Nanobody binding to a helical patch on a bacterial Nudix hydrolase

An arginine stands out from one of two helices at this site, with alanines and leucines beside it and a glutamate on the neighbouring helix. The target is a bacterial Nudix hydrolase domain-containing protein, and the binder is a 116-residue nanobody. All structures and changes in binding described here come from computation, not experiment.

Target sequence: MRDELIQIVDENNREIGTAPRRRMRAEVLIHRACYILVSNSAGELLLQRRTLTKDIYPGALEVAAGGVVLAGESYELSAARELAEELGICGVELRRRFDHFHDAPDNRVWGRVYTCTWDGRLILQPEEVSEAFFLPPAEALARCRCEPSTPDGRVILERLLAQPAGE

Starting nanobody: QVQLQESGGGLVQAGGSLRLSCVASGRISSTSLLVWFRQAPGKERKFVAAILRGSTAYAESVKGRFTISRDNAKNTVHLQMNSLKPEDTAVYYCHSFDLRTGQEYWGKGTQVTVSS

This is the structural model for those sequences.
């Protein structure tokens, strides 16, 4: 388990310090994360399965790439880095969709949600992602509602899909 | 409160067809995900087909054989099941989830039995 230095924020998403990942998890410190929903040009969403070695939600389905924002890192830099590291995706336009505060007993995070389009090859980081596949949005959500899935990712997908068509 | 009621199940020979219906007691919003699941004895509930805003999706095991459709005027969702196989034997459940409100409903299920 890596002990990276994480950006810590308050309830209003204001930067207040940094902490090692282990301390952020142990004390349930409010931090930042980026969430990137990746689609192909056919309109299918990328789903990933987290490895069994992840610190939270091991083995769960996840609809968004991304991760915690490191100390001194912007959301956009973090999103680009995570896409490159986890999926081998580079040089895409990130469209900011909304911010989302996930406030649960074991995870308190100010998320920033992006979308992007990718039709190239995926290069999975084996330490983070055990499998990845594209599904139509309706199937992606249906699976996340009947299989173990990340709760923050599921809510984010629900919010994204609730938006009216053509907006 | 919306209630969902499935019908159209029964016993059919392999290669045959059935048409399942799921009737809602009230209007189902345009932002609702509508899903058919199935559950074989002793197995986990599994995804079969879904429809959201006219977009459809199918489990790989049923692609080309099953068709989901929605009749908004009658608040009804259908599952046309063709070329049925014994492995399609299960209780089929209708599910509705409103993406805006978080309201969800389940039907009680209808048995489909495919004999060889």
């Amino acid at each position: 388990m890596r002990d990276e230095l994480i950006q810590i924020v308050d309830e209003n998403n204001r930067e207040i310090g940094t902490a090692p990942r282990r301390r952020m998890r142990a004390e349930v410190l409010i931090h930042r994360a980026c969430y990137i929903l990746v689609s192909n040009s056919a309109g299918e969403l990328l789903l990933q399965r987290r490895t069994l070695t992840k610190d939270i939600y091991p083995g769960a389905l996840e609809v968004a790439a991304g991760g915690v924002v490191l100390a001194g890192e912007s959301y956009e830099l973090s999103a680009a880095r995570e896409l490159a590291e986890e999926l081998g995706i580079c040089g895409v336009e990130l469209r900011r969709r909304f911010d989302h505060f996930h406030d649960a007993p074991d995870n308190r995070v100010w998320g920033r949600v992006y979308t992007c389009t990718w039709d190239g090859r995926l290069i999975l980081q084996p330490e983070e992602v055990s499998e990845a596949f594209f599904l139509p949005p309706a199937e992606a959500l249906a699976r996340c509602r009947c299989e173990p899935s990340t709760p923050d990712g599921r809510v984010i997908l629900e919010r994204l899909l609730a938006q009216p068509a053509g907006e | 409160q919306v209630q969902l009621q499935e019908s159209g199940g029964g016993l059919v020979q392999a290669g045959g067809s059935l048409r399942l219906s799921c009737v809602a007691s009230g209007r189902i919003s345009s932002t609702s995900l509508l899903v058919w699941f199935r559950q074989a004895p002793g197995k986990e509930r599994k995804f079969v087909a879904a429809i959201l805003r006219g977009s459809t999706a199918y489990a790989e095991s049923v692609k080309g054989r099953f068709t989901i459709s929605r009749d908004n005027a009658k608040n009804t969702v259908h599952l046309q099941m063709n070329s049925l196989k014994p492995e399609d034997t299960a209780v089929y459940y209708c599910h509705s989830f409103d993406l805006r409100t978080g309201q969800e409903y389940w039907g009680k299920g209808t048995q489909v039995t495919v004999s060889s």

Numbering runs sequentially along each chain, with no antibody scheme applied. At the start, the binder's CDR1 and CDR2 cover the target's Ala138, Leu141 and Leu161, while CDR3 reaches Arg145 and Glu158. The framework residues Phe37 and Phe47 rest against the target's Cys146, Glu139 and Ala142. All mutations are in the binder, and each trial builds on the best design so far.

The first trial combines Phe97Trp and Leu99Glu in CDR3, and the variant shows poorer predicted binding. Phe97 lies against the target's Arg145 and Glu158, and Leu99 against Leu141, Glu158, Leu161 and Ala162. The variant cannot be placed reliably. A carboxylate among leucines and beside another glutamate is a plausible liability, but the larger ring may also contribute.

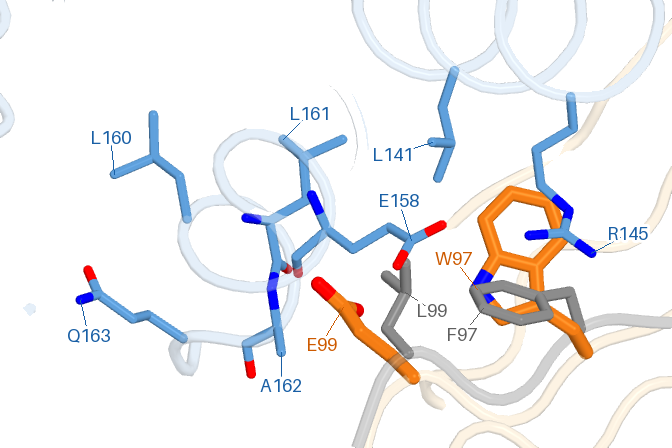
Phe97Trp and Leu99Glu, overlaid on the earlier pose near Leu141, Arg145, Glu158 and Leu161, with old side chains gray, new ones orange and target residues blue. Only one of the repeated predictions is pictured each time, with dashes for its possible hydrogen bonds; the description keeps to bonds found in a majority of the models.

The Leu33Val variant, set against the starting design, is predicted to be a weaker binder. Leu33 in CDR1 touches the target's Ala138, Leu141 and Ala142. No dependable pose emerges for valine, which may be too short to reach this low, nonpolar surface.

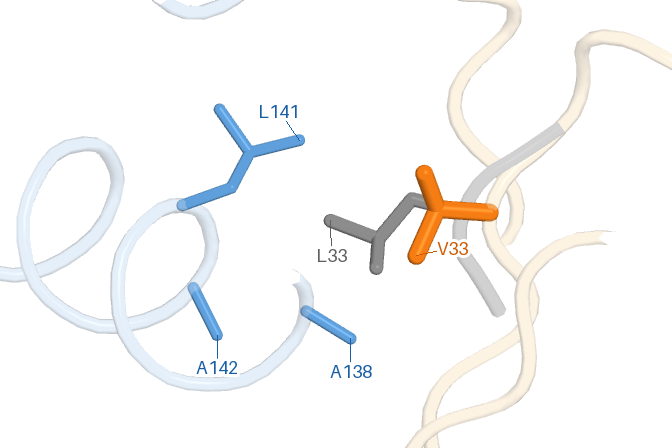
Leu33Val beside the target's Ala138, Leu141 and Ala142.

Carrying Leu99Met, the modelled complex appears less stable. Methionine keeps the hydrophobic character that suits the target's Leu141 and Leu161, yet its binding mode is uncertain. Leucine's compact, branched shape may therefore matter as well.

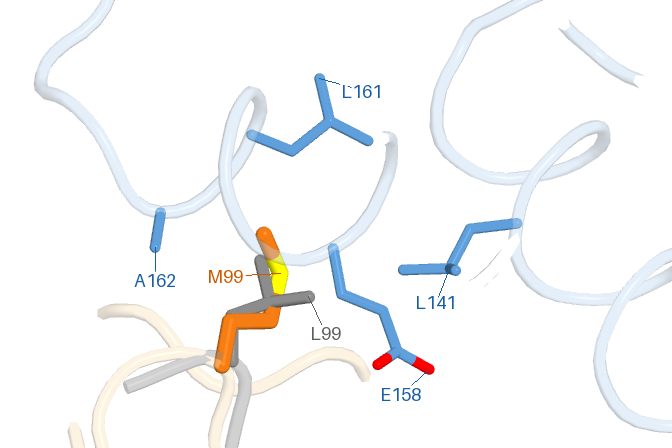
Leu99Met with the target's Leu141, Glu158, Leu161 and Ala162.

With Val35Trp, the nanobody is expected to grip the target worse. Val35 in CDR1 meets the target's Ala142. The variant has no settled pose, and a likely reading is that an indole needs more room than the helix leaves.

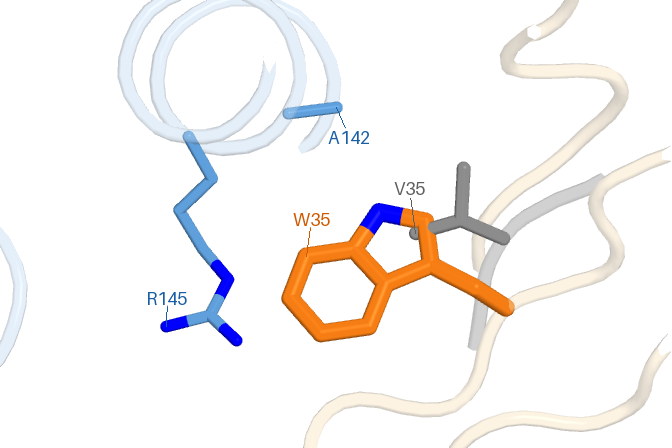
Val35Trp near the target's Ala142 and Arg145.

Together, Leu52Val and Arg100Trp are predicted to reduce affinity. Leu52 in CDR2 rests on the target's Leu161, while Arg100 in CDR3 only grazes Ala162 and Pro164. The new contacts are uncertain, and either a shorter reach at 52 or a bulky ring at 100 could be responsible.

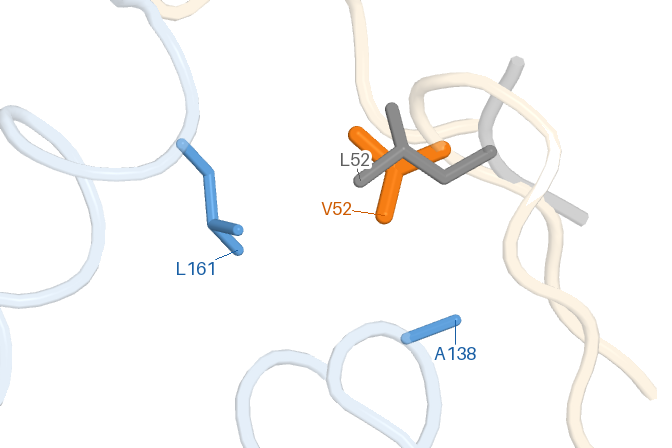
Leu52Val next to the target's Ala138 and Leu161.

The Glu104Met variant's predicted affinity sinks below that of the starting design. Glu104 in CDR3 forms a salt bridge with the target's Arg145. The model finds no convincing placement for the variant, and since methionine cannot pair with a charge, the missing bridge is the likely cost.

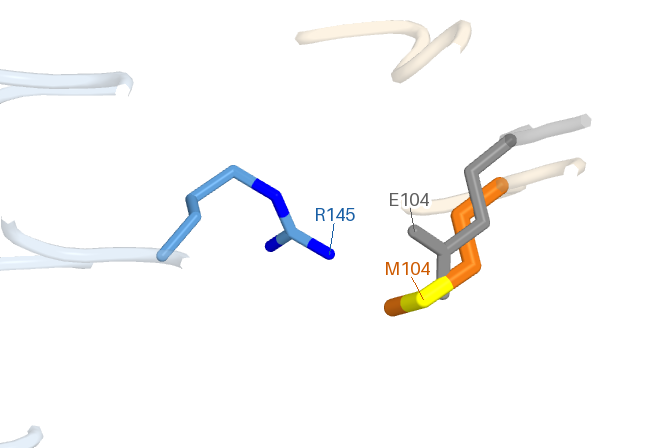
Glu104Met opposite the target's Arg145.

The variant with Ser30Arg and Phe97Tyr shows better predicted binding and becomes the best design so far. Tyr97 keeps phenylalanine's contacts with the target's Arg145 and Glu158 and adds a hydrogen bond to Glu158. In CDR1, Arg30 just brushes Pro164, where serine had no lasting contact. Elsewhere, Val35 leaves Ala142, and Arg53 loses its hydrogen bond to the Gln163 backbone. The tyrosine hydroxyl is an attractive explanation, but neither mutation is tested alone.

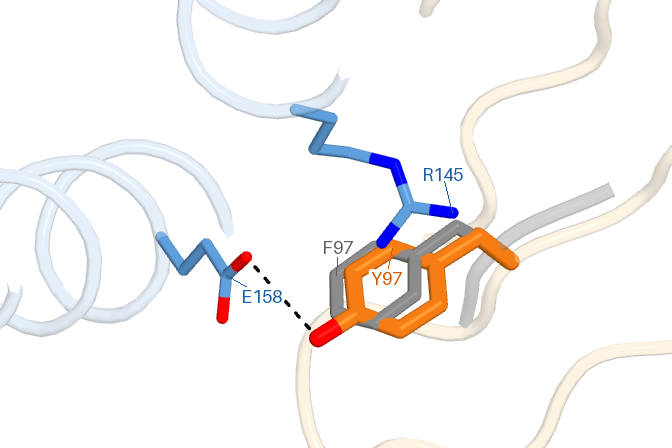
Phe97Tyr against the target's Arg145 and Glu158.

Set against this new design, the variant with Leu52Ile and Ser55Thr is a weaker binder in the prediction. Leu52 contacts the target's Leu161, and Ser55, also in CDR2, hydrogen-bonds to the Ala138 backbone. Both replacements branch close to the main chain and might crowd the loop, though without a trustworthy pose neither can be singled out.

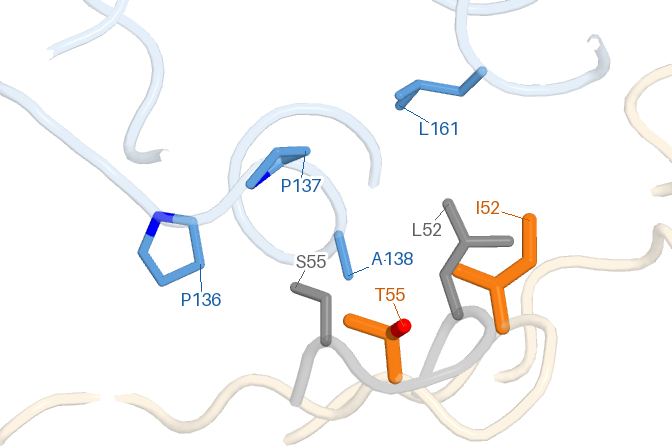
Leu52Ile and Ser55Thr near the target's Pro136, Pro137, Ala138 and Leu161.

Carrying Leu99Phe, the complex appears far less stable in the model, and no clear binding mode remains. Leucine sits among the target's Leu141, Glu158, Leu161 and Ala162. A broad, rigid ring may not fit there, which would agree with the hint from methionine that shape matters.

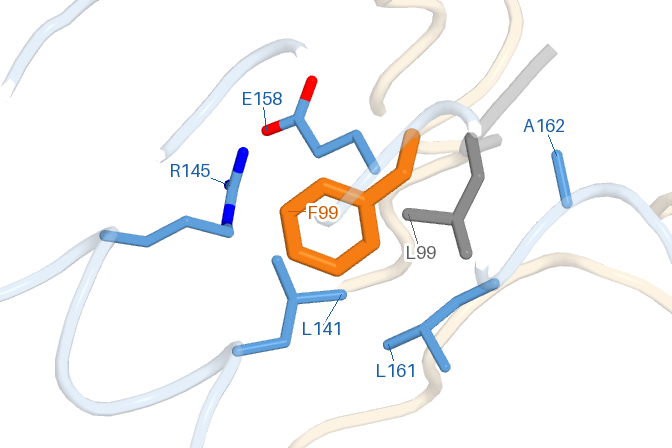
Leu99Phe, overlaid on the earlier pose among the target's Leu141, Arg145, Glu158, Leu161 and Ala162.

With Arg53Leu, the binder is predicted to hold the target far worse. Arg53 in CDR2 hydrogen-bonds to the backbone of the target's Leu161 and Ala162, where a helix ends and its free carbonyls favor a positively charged donor. The variant's placement is unresolved, but a leucine side chain cannot donate such bonds, which probably explains the drop.

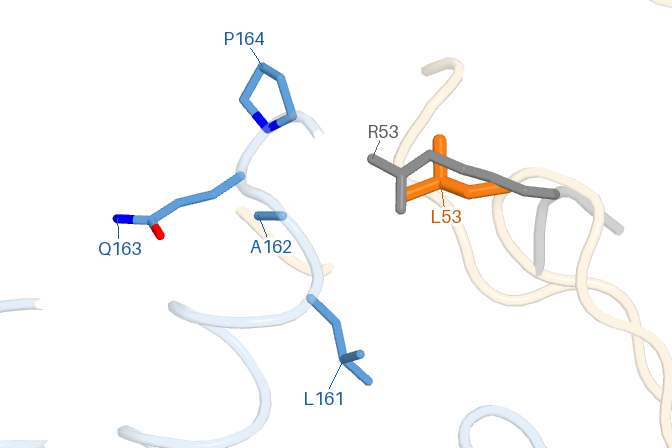
Arg53Leu by the target's Leu161, Ala162, Gln163 and Pro164.

Gly102Lys is computed to enhance affinity and is carried forward. Gly102 in CDR3 has no stable contact, whereas lysine forms a salt bridge with the target's Glu158. Arg53 also regains its bond to the Gln163 backbone, while Arg100 loses one to the Ala162 backbone. The added charge pair is the likeliest source of the gain.

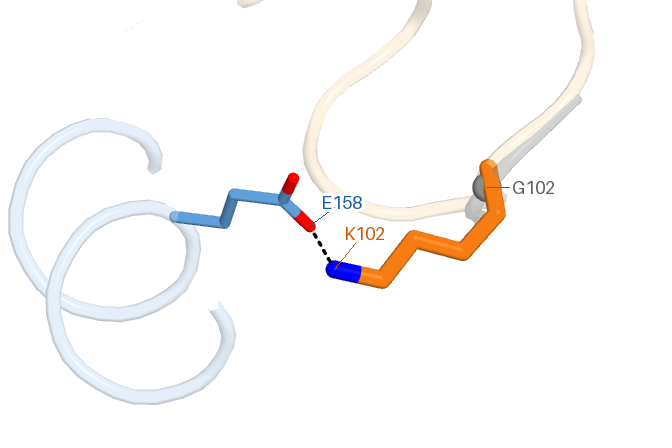
Gly102Lys facing the target's Glu158.

With Arg53Lys and Leu99Ile, predicted affinity stays about level with the best design so far, and the pair is not kept. Lys53 retains the backbone bonds to the target's Leu161 and Gln163 but loses the one to Ala162. Ile99 keeps Leu141 and Ala162 and trades Leu161 for Glu158, while Phe47 comes off Ala142. Preserving a charged donor and a compact, branched hydrophobe seems sufficient, although opposing effects could be cancelling.

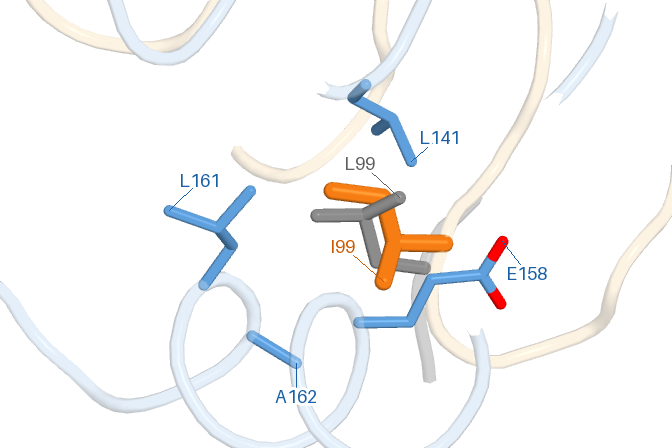
Leu99Ile among the target's Leu141, Glu158, Leu161 and Ala162.

The Arg100His variant shows essentially unchanged binding in the prediction, so arginine stays. Arg100 leans on the target's Ala162 in the current design, and histidine makes no persistent contact. That contact apparently contributes little.

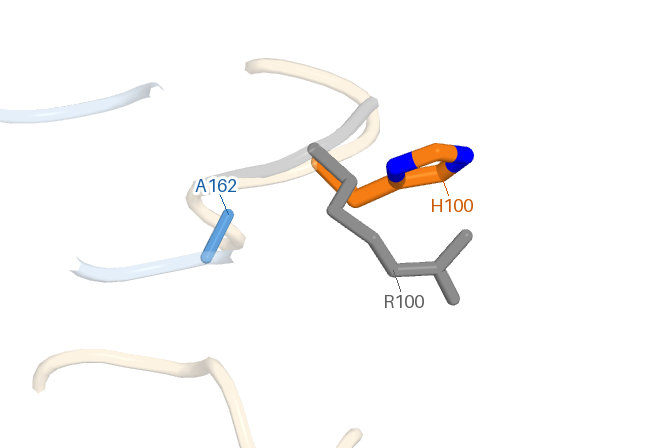
Arg100His near the target's Ala162.

The Leu52Phe variant, set against the best design so far, is predicted to be a far stronger binder and takes its place. Leucine touches the target's Ala138 and Leu161, and phenylalanine keeps both while also reaching Leu141. Ser55 now packs against Ala138, although Leu33 leaves that residue and both Arg53 and Leu99 let go of Ala162. The ring probably fills nonpolar space between the helices that the smaller side chains leave open.

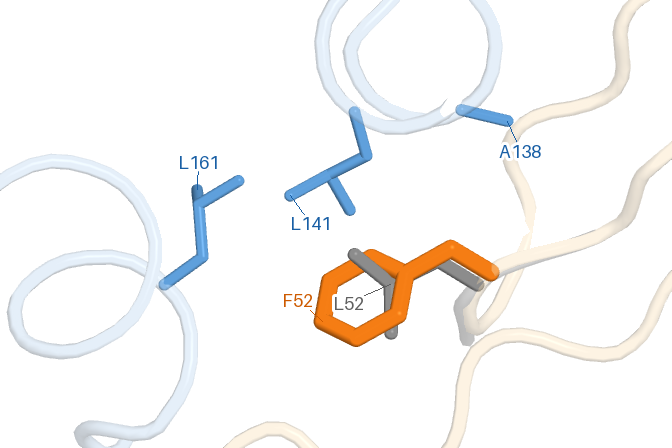
Leu52Phe against the target's Ala138, Leu141 and Leu161.

Carrying Ala57Gly and Gln103Glu, the modelled complex appears more stable, and both mutations are retained. Ala57 in CDR2 presses on the target's Ala138 and Glu139, which glycine only skims. Position 103 in CDR3 has no consistent contact before or after. Meanwhile, Leu33, Phe37 and Phe47 regain contact with Ala138, Cys146 and Glu139, respectively. Removing a methyl may let the binder settle closer, but the contacts do not show which mutation helps.

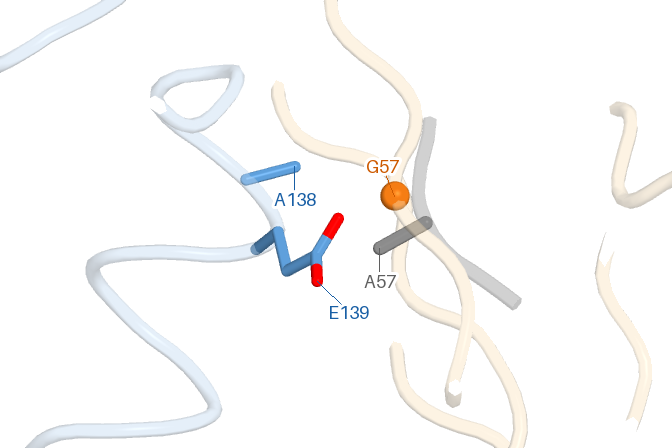
Ala57Gly beside the target's Ala138 and Glu139.

With Ser55Leu and Leu99Asn, the nanobody is expected to grip the target far worse. Ser55 nestles against the target's Pro137 and Ala138 and bonds to the Ala138 backbone, while Leu99 covers Leu141, Glu158 and Leu161. The variant yields no credible pose. Losing the serine hydroxyl and placing an amide among leucines could each be costly.

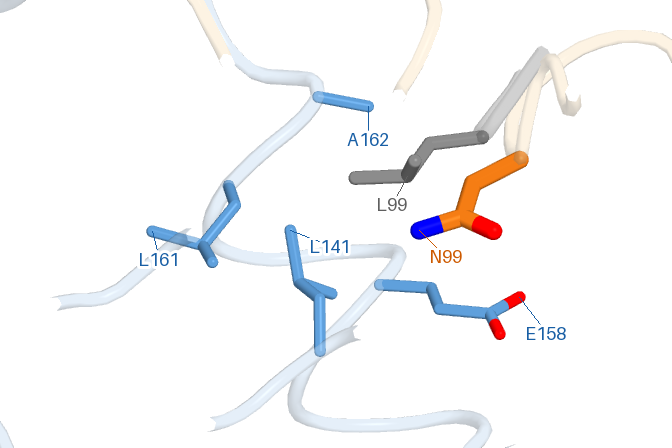
Leu99Asn, overlaid on the earlier pose with the target's Leu141, Glu158, Leu161 and Ala162.

The best design overall carries Ser30Arg, Leu52Phe, Ala57Gly, Phe97Tyr, Gly102Lys and Gln103Glu. It is predicted to bind far better than the starting nanobody, with a confidently modelled interface.

Final nanobody: QVQLQESGGGLVQAGGSLRLSCVASGRISRTSLLVWFRQAPGKERKFVAAIFRGSTGYAESVKGRFTISRDNAKNTVHLQMNSLKPEDTAVYYCHSYDLRTKEEYWGKGTQVTVSS

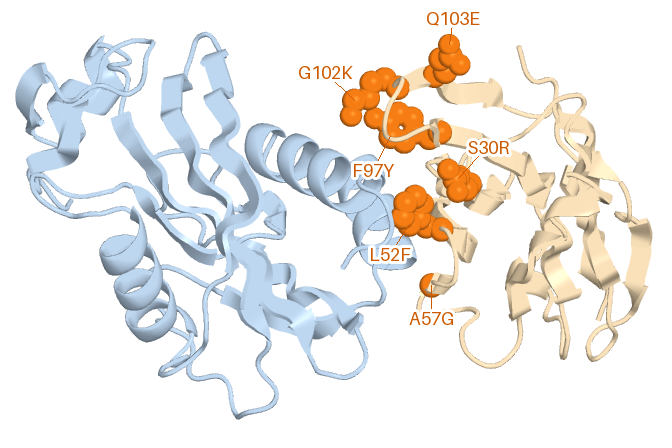
The whole final complex, with the target pale blue, the binder pale orange and side chains that differ from the start as orange spheres.

The predictions favor a binder that closely covers the target's Ala138, Leu141 and Leu161, with phenylalanine at 52, leucine at 33 and leucine, or possibly isoleucine, at 99. Around this core they favor matched charges: Glu104 for the target's Arg145, Lys102 for its Glu158, and arginine or perhaps lysine at 53 for the backbone at the helix end. Tyrosine at 97, serine at 55 and glycine at 57 also fit, although those positions were only changed in pairs. Position 100 appears to tolerate histidine.

The predictions argue against shortening Leu33, putting tryptophan at 35, or replacing the charges at 53 and 104 with nonpolar side chains. At 99 they disfavor methionine and especially phenylalanine, and polar residues also look unpromising, though they were tried only alongside other mutations.